# Mutating a minibinder against a rosid Kin17 domain

The target is the DNA/RNA-binding protein Kin17 WH-like domain-containing protein from rosids.

Target sequence: MGKNDFLTPKEIANRIKAKGLQKLRSYCQICQKQCRDLNEFKCHCMSESHQRQMQIFGGNPIHRIVVGYSEKFEQNFVDLMKRSHRFSRVAATVVYNEFINDRHHVHMNSTQWATLTEFVEHLGRTGKCEVDQTENGCFITYIDRDSEGYIPQNA

Starting binder: SRRRRIRRRIRRIRRALFRLLRQGKNVARVYFLLQLLSMIAEAFETGGNSDEQIEEMLDIIEQAIRQIESQ

Here is the predicted structure of the unmutated complex.
Amino acid sequence: MGKNDFLTPKEIANRIKAKGLQKLRSYCQICQKQCRDLNEFKCHCMSESHQRQMQIFGGNPIHRIVVGYSEKFEQNFVDLMKRSHRFSRVAATVVYNEFINDRHHVHMNSTQWATLTEFVEHLGRTGKCEVDQTENGCFITYIDRDSEGYIPQNA
Amino acid sequence: SRRRRIRRRIRRIRRALFRLLRQGKNVARVYFLLQLLSMIAEAFETGGNSDEQIEEMLDIIEQAIRQIESQ
Repeated sequence: MGKNDFLTPKEIANRIKAKGLQKLRSYCQICQKQCRDLNEFKCHCMSESHQRQMQIFGGNPIHRIVVGYSEKFEQNFVDLMKRSHRFSRVAATVVYNEFINDRHHVHMNSTQWATLTEFVEHLGRTGKCEVDQTENGCFITYIDRDSEGYIPQNA
Repeated sequence: SRRRRIRRRIRRIRRALFRLLRQGKNVARVYFLLQLLSMIAEAFETGGNSDEQIEEMLDIIEQAIRQIESQ
């Protein structure tokens, strides 16, 4: 493959669309900008205004962005569980689909977690939820440690 | 399983893209790829695309990374 086979952002976007990535929201969390499709999102990411926003966060803007949005993502996800699934065992994907249905949700693409499973494992490790990996999926149960009836078993 | 291997692949690709960001070259292109990877991962976790479609899209991202690394 010669020089003309180099994958430009336009070519990458076209090839991804051809593979069927059509249902995803194209949102830039840094600029708080909703894009209509992948091509518009590509143009936004290449724009001078986006690059300026990236530089405003200082010398390590990706790290600061990831830390801040990761904290907000976790807080908002756990708050959703607390409000809507406080006393029930629920599939992680069900909660996540509810979470992303809110148009103002913090998008996972700006967080430290690459996948929902990685995030849910983090929730289990940090004591926010009990995590049950089963043949039928990953299930989570909110752990309420703030005063609302949490009672250790066999105390 | 196939889905566990796909998750590991996504994490590996993400680490490679962050490494490229720290190098400071092709920042706009690398950031675009990071965001695209996250969209692919969301489709994977929510069942928006088949596992085969996800793997094909990851192939495209990895090809783009290799081209950036070769420059």

All structures and outcomes here are computed, with each verdict on binding drawn from a predicted interface rather than a measurement.

## Trial 1: glutamine 35 to asparagine, serine 38 to glutamate, methionine 39 to glutamine

These mutations in the binder's helix 2 come out ahead in the prediction, giving a new running best. Ser38 merely rested against target Asn109; Glu38 adds a salt bridge to target Arg25 and hydrogen bonds to His107 and Asn109. Gln39 trades methionine's packing for a bond to the target's Arg25 backbone, while Asn35 loses its predecessor's bond to Asn109. Polar side chains seem to suit these target loops.

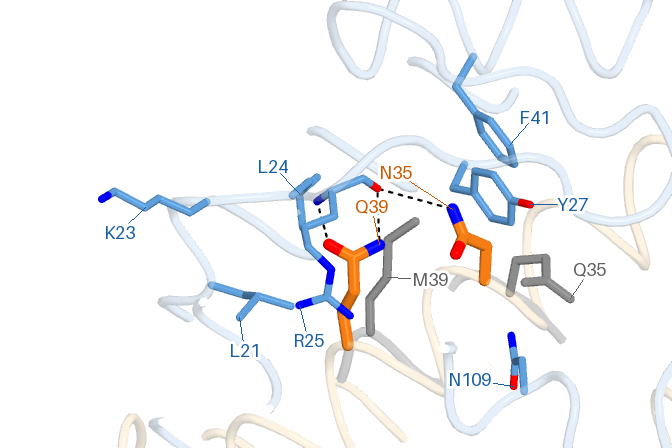
Methionine 39 to glutamine and glutamine 35 to asparagine, old side chains gray and new orange, with target Arg25, Phe41 and Asn109 in blue. These views use one predicted model apiece and draw its polar contacts as dashes; the text goes by what most predictions agree on, which may be fewer bonds.

## Trial 2: arginine 14 to lysine, tyrosine 31 to glutamine, leucine 36 to phenylalanine

The prediction puts this trio ahead, and it is carried forward. On helix 1, Lys14 bonds to the target backbone at Met108, Thr111 and Trp113, where arginine reached Asn109 and Thr111. Gln31 adds a hydrogen bond to target Gln29, and Phe36 extends leucine's contact with target Leu24 to Ile12, Ala13 and Ile16. Any of these could contribute.

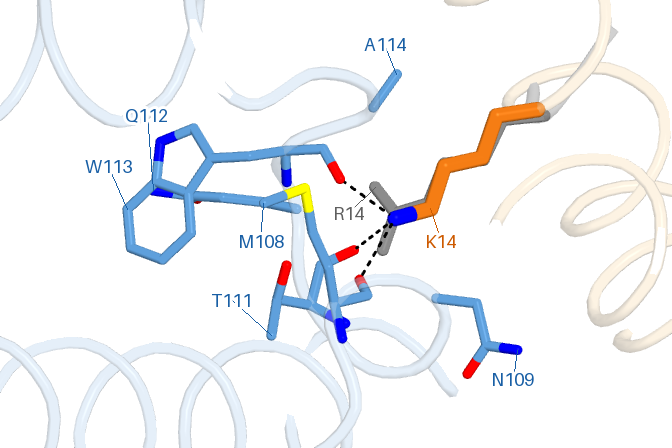
Arginine 14 to lysine beside target Met108, Thr111 and Trp113.

## Trial 3: lysine 14 to leucine, valine 27 to alanine, glutamine 39 to tyrosine

This variant comes out far behind in the prediction, with no reliable pose. Leucine cannot donate Lys14's hydrogen bonds, alanine offers target Met54 less surface, and tyrosine lacks the amide with which Gln39 bound the target backbone. Their separate effects are unknown.

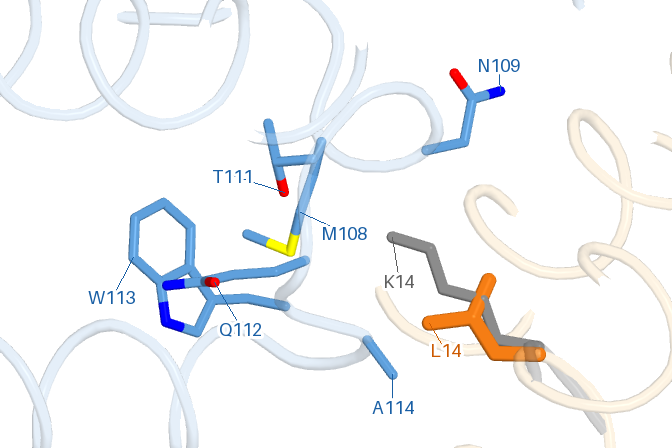
Lysine 14 to leucine, overlaid on the earlier pose, near target Met108, Thr111 and Trp113.

## Trial 4: leucine 34 to methionine, glutamate 45 to methionine, methionine 57 to leucine

In the prediction, these mutations fall far behind the running best. Met45 still lies against target Thr115 and Leu116 but loses glutamate's hydrogen bonds to Thr115 and Thr117, a plausible cost. Met34 keeps contact with target Gln29, while Leu57, on helix 3, no longer reaches target Ile16.

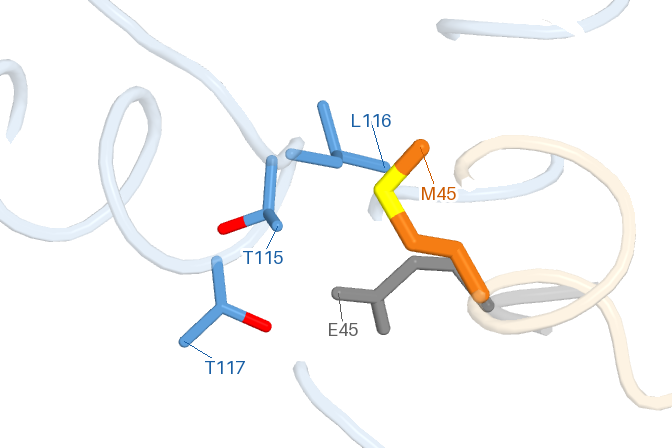
Glutamate 45 to methionine beside target Thr115, Leu116 and Thr117.

## Trial 5: isoleucine 40 to arginine, glutamate 45 to glutamine, isoleucine 61 to glutamate

The combination lands far behind in the prediction and cannot be confidently placed. Both isoleucines only grazed the target near Ile16, so charges there may disturb the binder's own core. Gln45 also removes the charge facing the target's threonines.

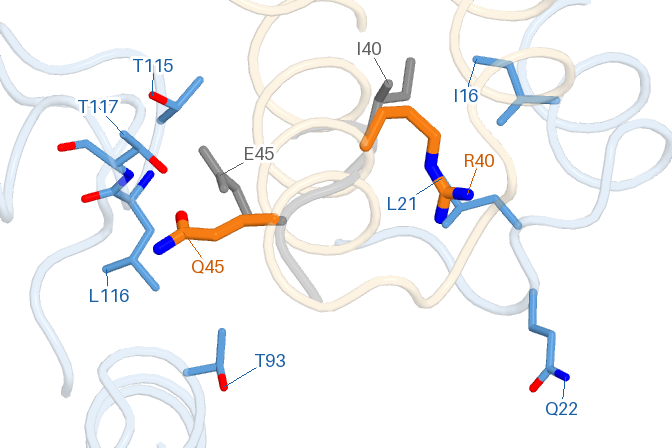
Glutamate 45 to glutamine and isoleucine 40 to arginine, overlaid on the earlier pose, with target Ile16, Thr115 and Thr117.

## Trial 6: isoleucine 10 to arginine, arginine 29 to glutamine, alanine 43 to glycine

Here the design comes out far behind in the prediction. Arg10 exchanges packing on target Ala114 and Thr115 for a backbone hydrogen bond, and Gln29 gains one to target Leu7. Gly43 loses a faint contact and may loosen helix 2, so the new bonds may not repay the losses.

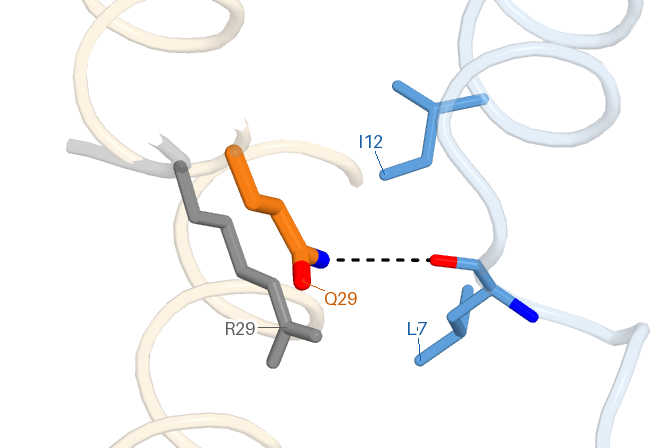
Arginine 29 to glutamine near target Leu7 and Ile12.

## Trial 7: arginine 11 to glutamate, arginine 22 to methionine, glutamate 42 to lysine

The prediction leaves this set far behind. Arg11 paired with target Glu118, whereas Glu11 faces it with like charge. Lys42 gives up glutamate's salt bridge to target Arg25 and bond to Tyr96, touching Ile100 instead. Met22 retains contact with target Ile62, making the charge reversals the likelier cause.

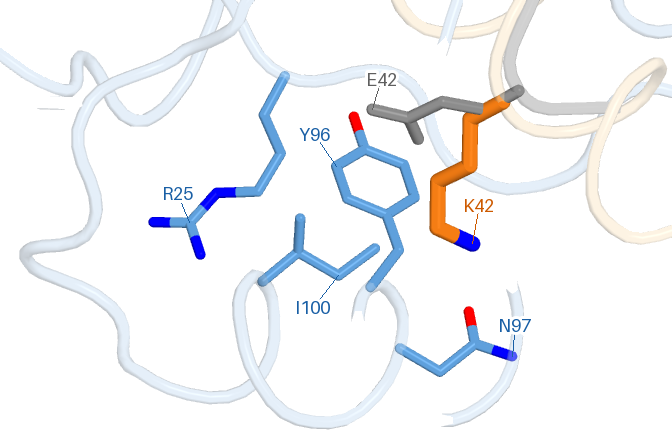
Glutamate 42 to lysine with target Arg25, Tyr96 and Ile100.

## Trial 8: leucine 34 to glutamate, phenylalanine 36 to methionine, glutamine 63 to phenylalanine

This variant comes out level in the prediction, so the running best stands. Glu34 hydrogen-bonds to target Gln29, where leucine packed. Met36 keeps target Ile16 and Leu24 but loses Ile12 and Ala13, and Phe63 meets target Leu7 as glutamine did. These positions appear tolerant.

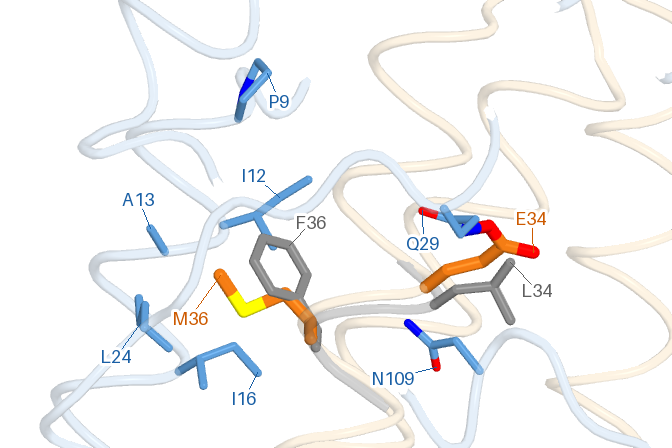
Phenylalanine 36 to methionine and leucine 34 to glutamate with target Ile16, Leu24 and Gln29.

## Trial 9: glutamine 31 to glutamate, asparagine 35 to glutamate, glutamate 45 to aspartate

Together these finish far behind in the prediction. Glu31 and Glu35 find target His50 and Arg25, respectively, but abandon the amides' bonds to target Gln29. The shorter Asp45 bonds to the target's Leu116 backbone and misses both threonines, suggesting that charge without reach is insufficient.

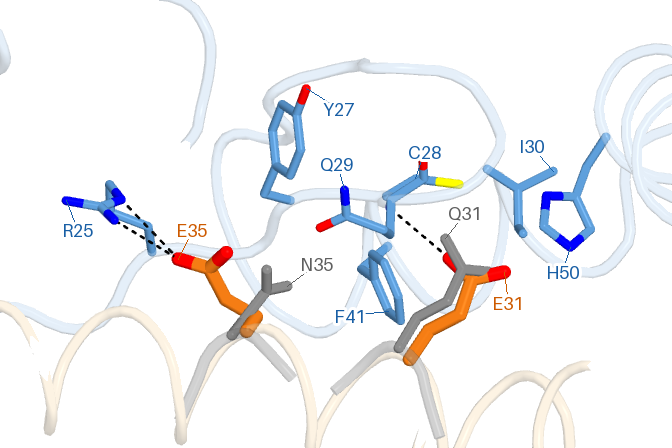
Glutamine 31 to glutamate and asparagine 35 to glutamate with target Arg25, Gln29 and His50.

## Trial 10: phenylalanine 36 to tyrosine, isoleucine 40 to glutamate, alanine 41 to leucine

The result is far behind in the prediction, without a dependable pose. Tyr36 brings a hydroxyl to the target's nonpolar Ile12 and Ile16 patch, Glu40 again puts charge in place of isoleucine, and Leu41 adds bulk near target Ala114. Burial of polar groups or crowding could be responsible.

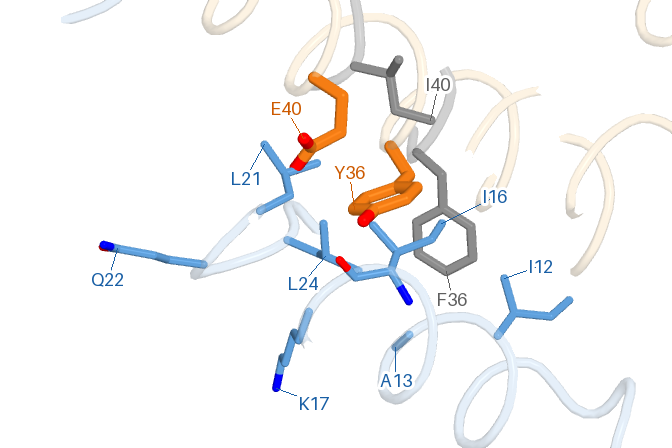
Phenylalanine 36 to tyrosine and isoleucine 40 to glutamate, overlaid on the earlier pose, with target Ile12, Ile16 and Leu21.

## Trial 11: glutamate 42 to methionine, glutamate 45 to glutamine, glutamate 56 to leucine

These mutations come out far behind in the prediction, and the pose becomes uncertain. The glutamates had engaged target Arg25, the Thr115 to Thr117 stretch and Lys19, respectively. Neutral replacements cannot form the salt bridges, which probably contributes.

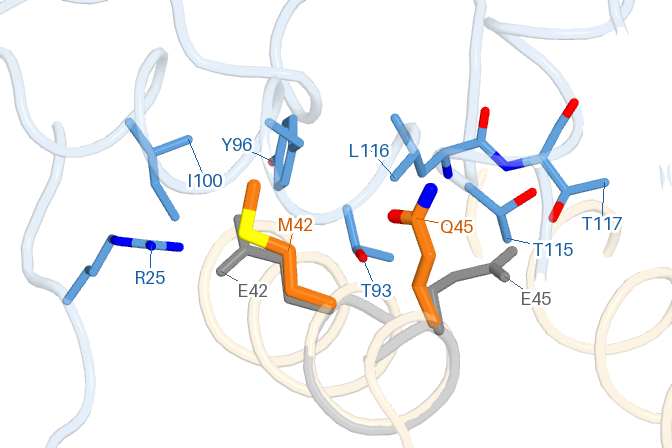
Glutamate 45 to glutamine and glutamate 42 to methionine, overlaid on the earlier pose, with target Arg25, Tyr96 and Thr117.

## Trial 12: glutamine 39 to phenylalanine, methionine 57 to leucine, glutamine 67 to asparagine

The prediction has this variant about even with the running best, which stays. Phe39 replaces backbone bonds with packing on target Ile16 and Gln22, Leu57 loses steady contact, and Asn67 shifts from target Leu7 to Phe6. Neither Gln39 nor Met57 seems indispensable, which points suspicion in trial 4 toward position 45.

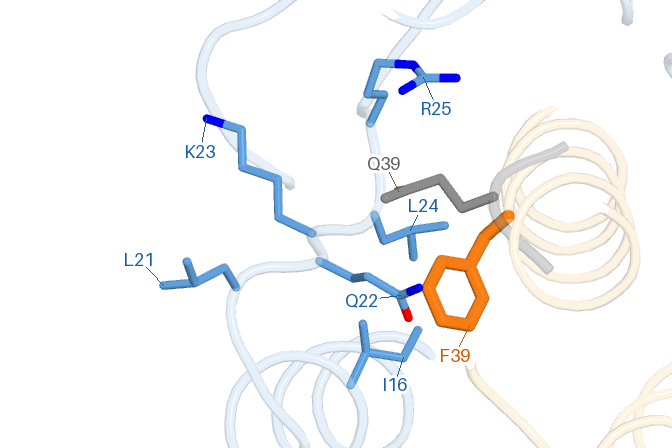
Glutamine 39 to phenylalanine with target Ile16, Gln22 and Arg25.

## Trial 13: arginine 11 to methionine, phenylalanine 18 to tryptophan, glutamate 56 to lysine

This design trails far behind in the prediction and has no trustworthy pose. Met11 cannot pair with target Glu118, and Lys56 would face the like-charged target Lys19. Tryptophan may also be too large where Phe18 met target Ile62 and Val66.

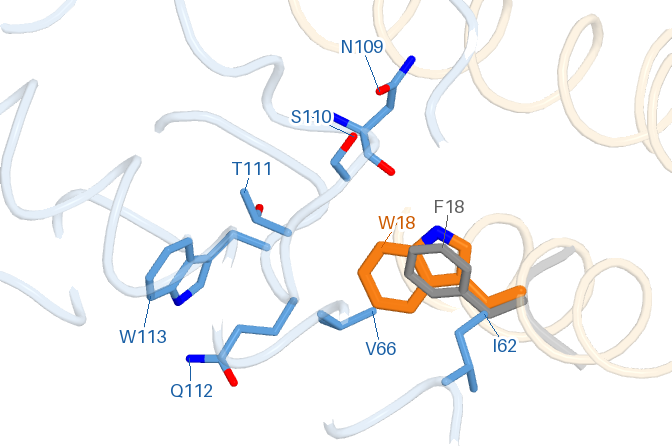
Phenylalanine 18 to tryptophan, overlaid on the earlier pose, near target Ile62 and Val66.

## Trial 14: isoleucine 10 to lysine, lysine 14 to arginine, alanine 43 to isoleucine

In the prediction, the trio comes out far behind. Lys10 loses most of isoleucine's packing, Arg14 bonds to the target backbone at Gln112 instead of Met108, and Ile43 presses on target Leu21. Binder Phe18 also leaves target Ile62 and Val66, so helix 1 may sit less snugly.

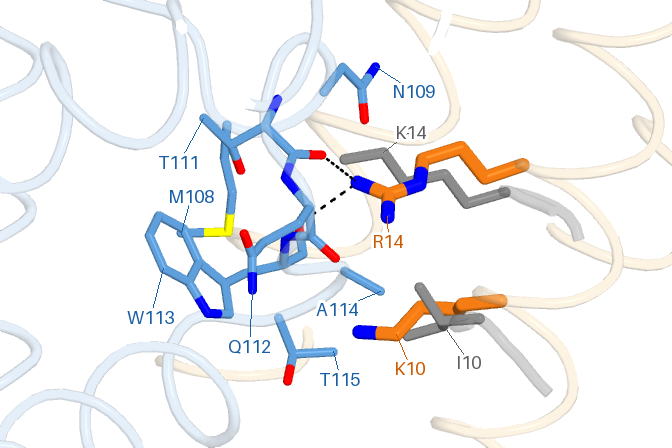
Lysine 14 to arginine and isoleucine 10 to lysine with target Met108, Gln112 and Thr115.

## Trial 15: arginine 22 to glutamine, phenylalanine 36 to isoleucine, glutamine 63 to glutamate

This set comes out ahead in the prediction and becomes the running best. Gln22 adds contact with target Pro61 and a bond to the Ile62 backbone. Glu63 leaves target Leu7 for a salt bridge with Arg15. Ile36 retains only target Ile16, so the new polar contacts are the more apparent explanation.

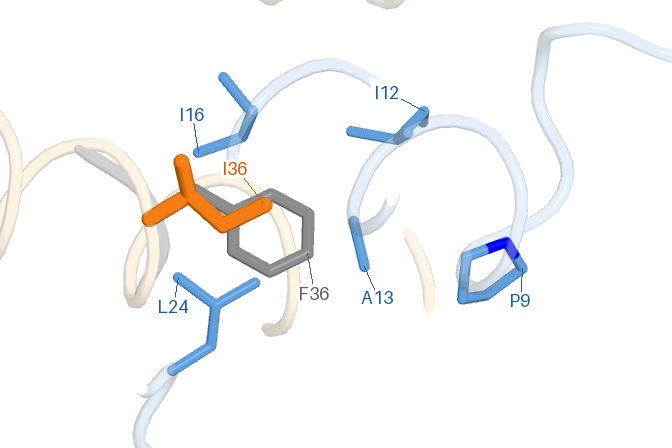
Phenylalanine 36 to isoleucine beside target Ile12, Ile16 and Leu24.

## Trial 16: phenylalanine 32 to leucine, asparagine 35 to tryptophan, glutamine 39 to glutamate

The prediction places these mutations far behind. Leu32 keeps target Pro9 and gains Phe41 but loses Ile12, Ala13 and Leu38. Trp35 forfeits asparagine's bonds to target Tyr27, Gln29 and Asn109. Glu39 pairs with target Arg25 while binder Glu38 loses that partner, an exchange that probably gains little.

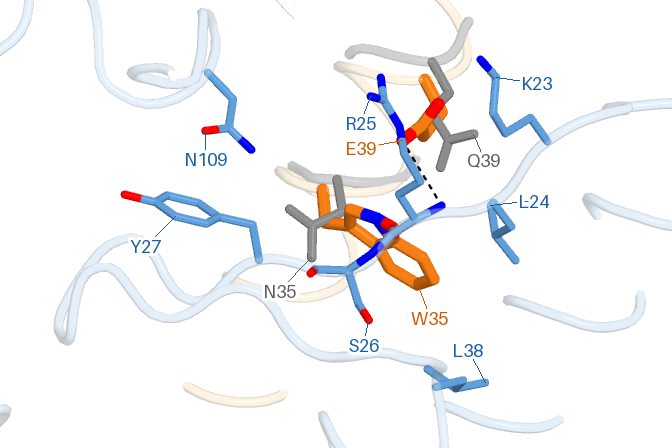
Asparagine 35 to tryptophan and glutamine 39 to glutamate with target Arg25, Tyr27 and Asn109.

## Trial 17: glutamine 22 to glutamate, leucine 33 to glutamate, glutamine 67 to serine

This variant draws level in the prediction and is not adopted. Glu22 keeps its packing on target Ile62 without the backbone bond, while Glu33 and Ser67 only brush target Ile12 and Leu7. The lost contacts appear peripheral.

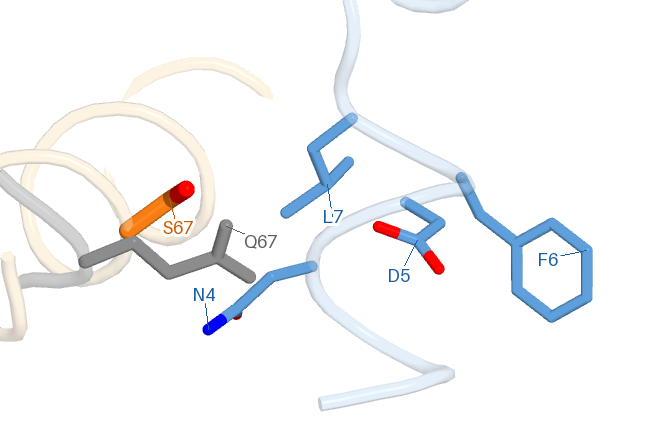
Glutamine 67 to serine near target Phe6 and Leu7.

## Trial 18: phenylalanine 18 to arginine, leucine 21 to arginine, phenylalanine 32 to tyrosine

These come out far behind in the prediction. Both arginines lose contact with target Ile62, although Arg18 gains backbone hydrogen bonds. Tyr32 picks up target Phe41 but loses Ile12 and Ala13. Added polarity seems poorly suited to both nonpolar patches.

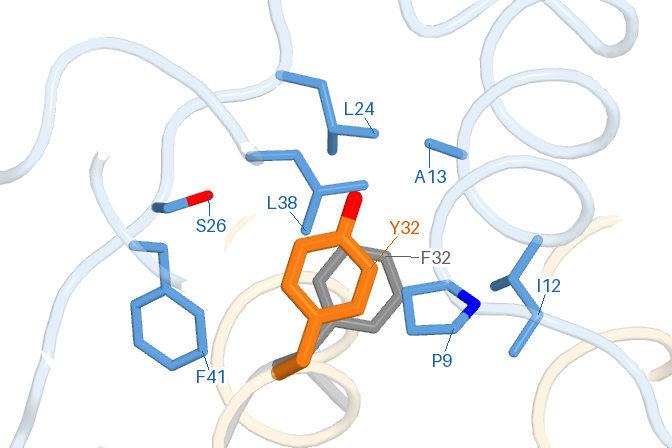
Phenylalanine 32 to tyrosine with target Pro9, Ile12, Leu38 and Phe41.

## Trial 19: isoleucine 10 to threonine, glutamine 31 to arginine, leucine 33 to phenylalanine

The design comes out behind in the prediction. Thr10 keeps target Thr115 but loses Ala114. Arg31 gives up the bonds to target Gln29 and reaches toward Met54 and Phe57. Phe33 preserves contact with target Ile12, so the other two mutations are likelier causes.

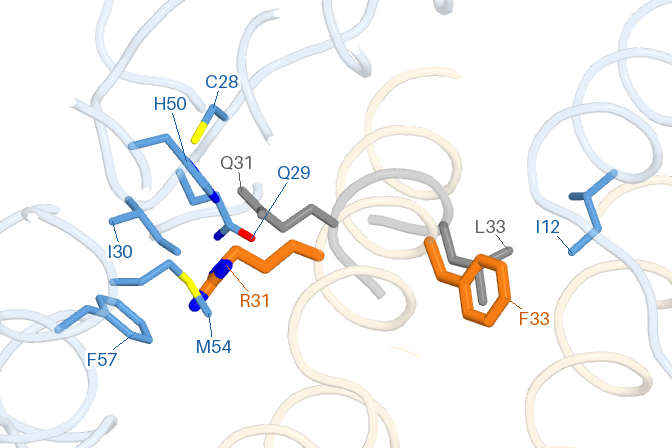
Glutamine 31 to arginine and leucine 33 to phenylalanine with target Ile12, Gln29 and Met54.

## The final design

The overall best is the design from trial 15, which builds on trials 1 and 2. It comes out far ahead of the start in the prediction, with a confidently modelled interface.

Final binder: SRRRRIRRRIRRIKRALFRLLQQGKNVARVQFLLNILEQIAEAFETGGNSDEQIEEMLDIIEEAIRQIESQ

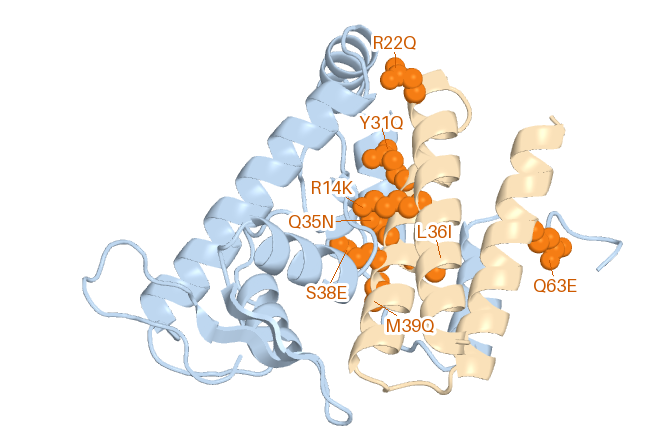
The final complex, target pale blue and binder pale orange, with side chains that differ from the start as orange spheres.

## What this target wants

Because every trial combines mutations, preferences at single positions remain inferences. The predictions favor binder Glu38 and Glu42 at target Arg25, and a full-length Glu45 at target Thr115 and Thr117. They also favor complementary charges, with binder Arg11, Glu56 and Glu63 opposite target Glu118, Lys19 and Arg15. Lys14 suits the target's backbone carbonyls, and the neutral amides Gln31 and Asn35 suit target Gln29.

For packing, the predictions favor binder Ile10 against target Ala114 and Thr115, Phe18 and Leu21 against target Ile62, and Phe32 against target Pro9, Ile12 and Leu38. Position 36 accepts several nonpolar side chains, and positions 33, 34 and 67 appear forgiving.

They disfavor reversing the paired charges, shortening or neutralizing Glu45, replacing Phe18 or Phe32, and placing charges at binder positions 10 or 40. A new hydrogen bond or salt bridge is not expected to help reliably when it displaces good packing or an existing bond network.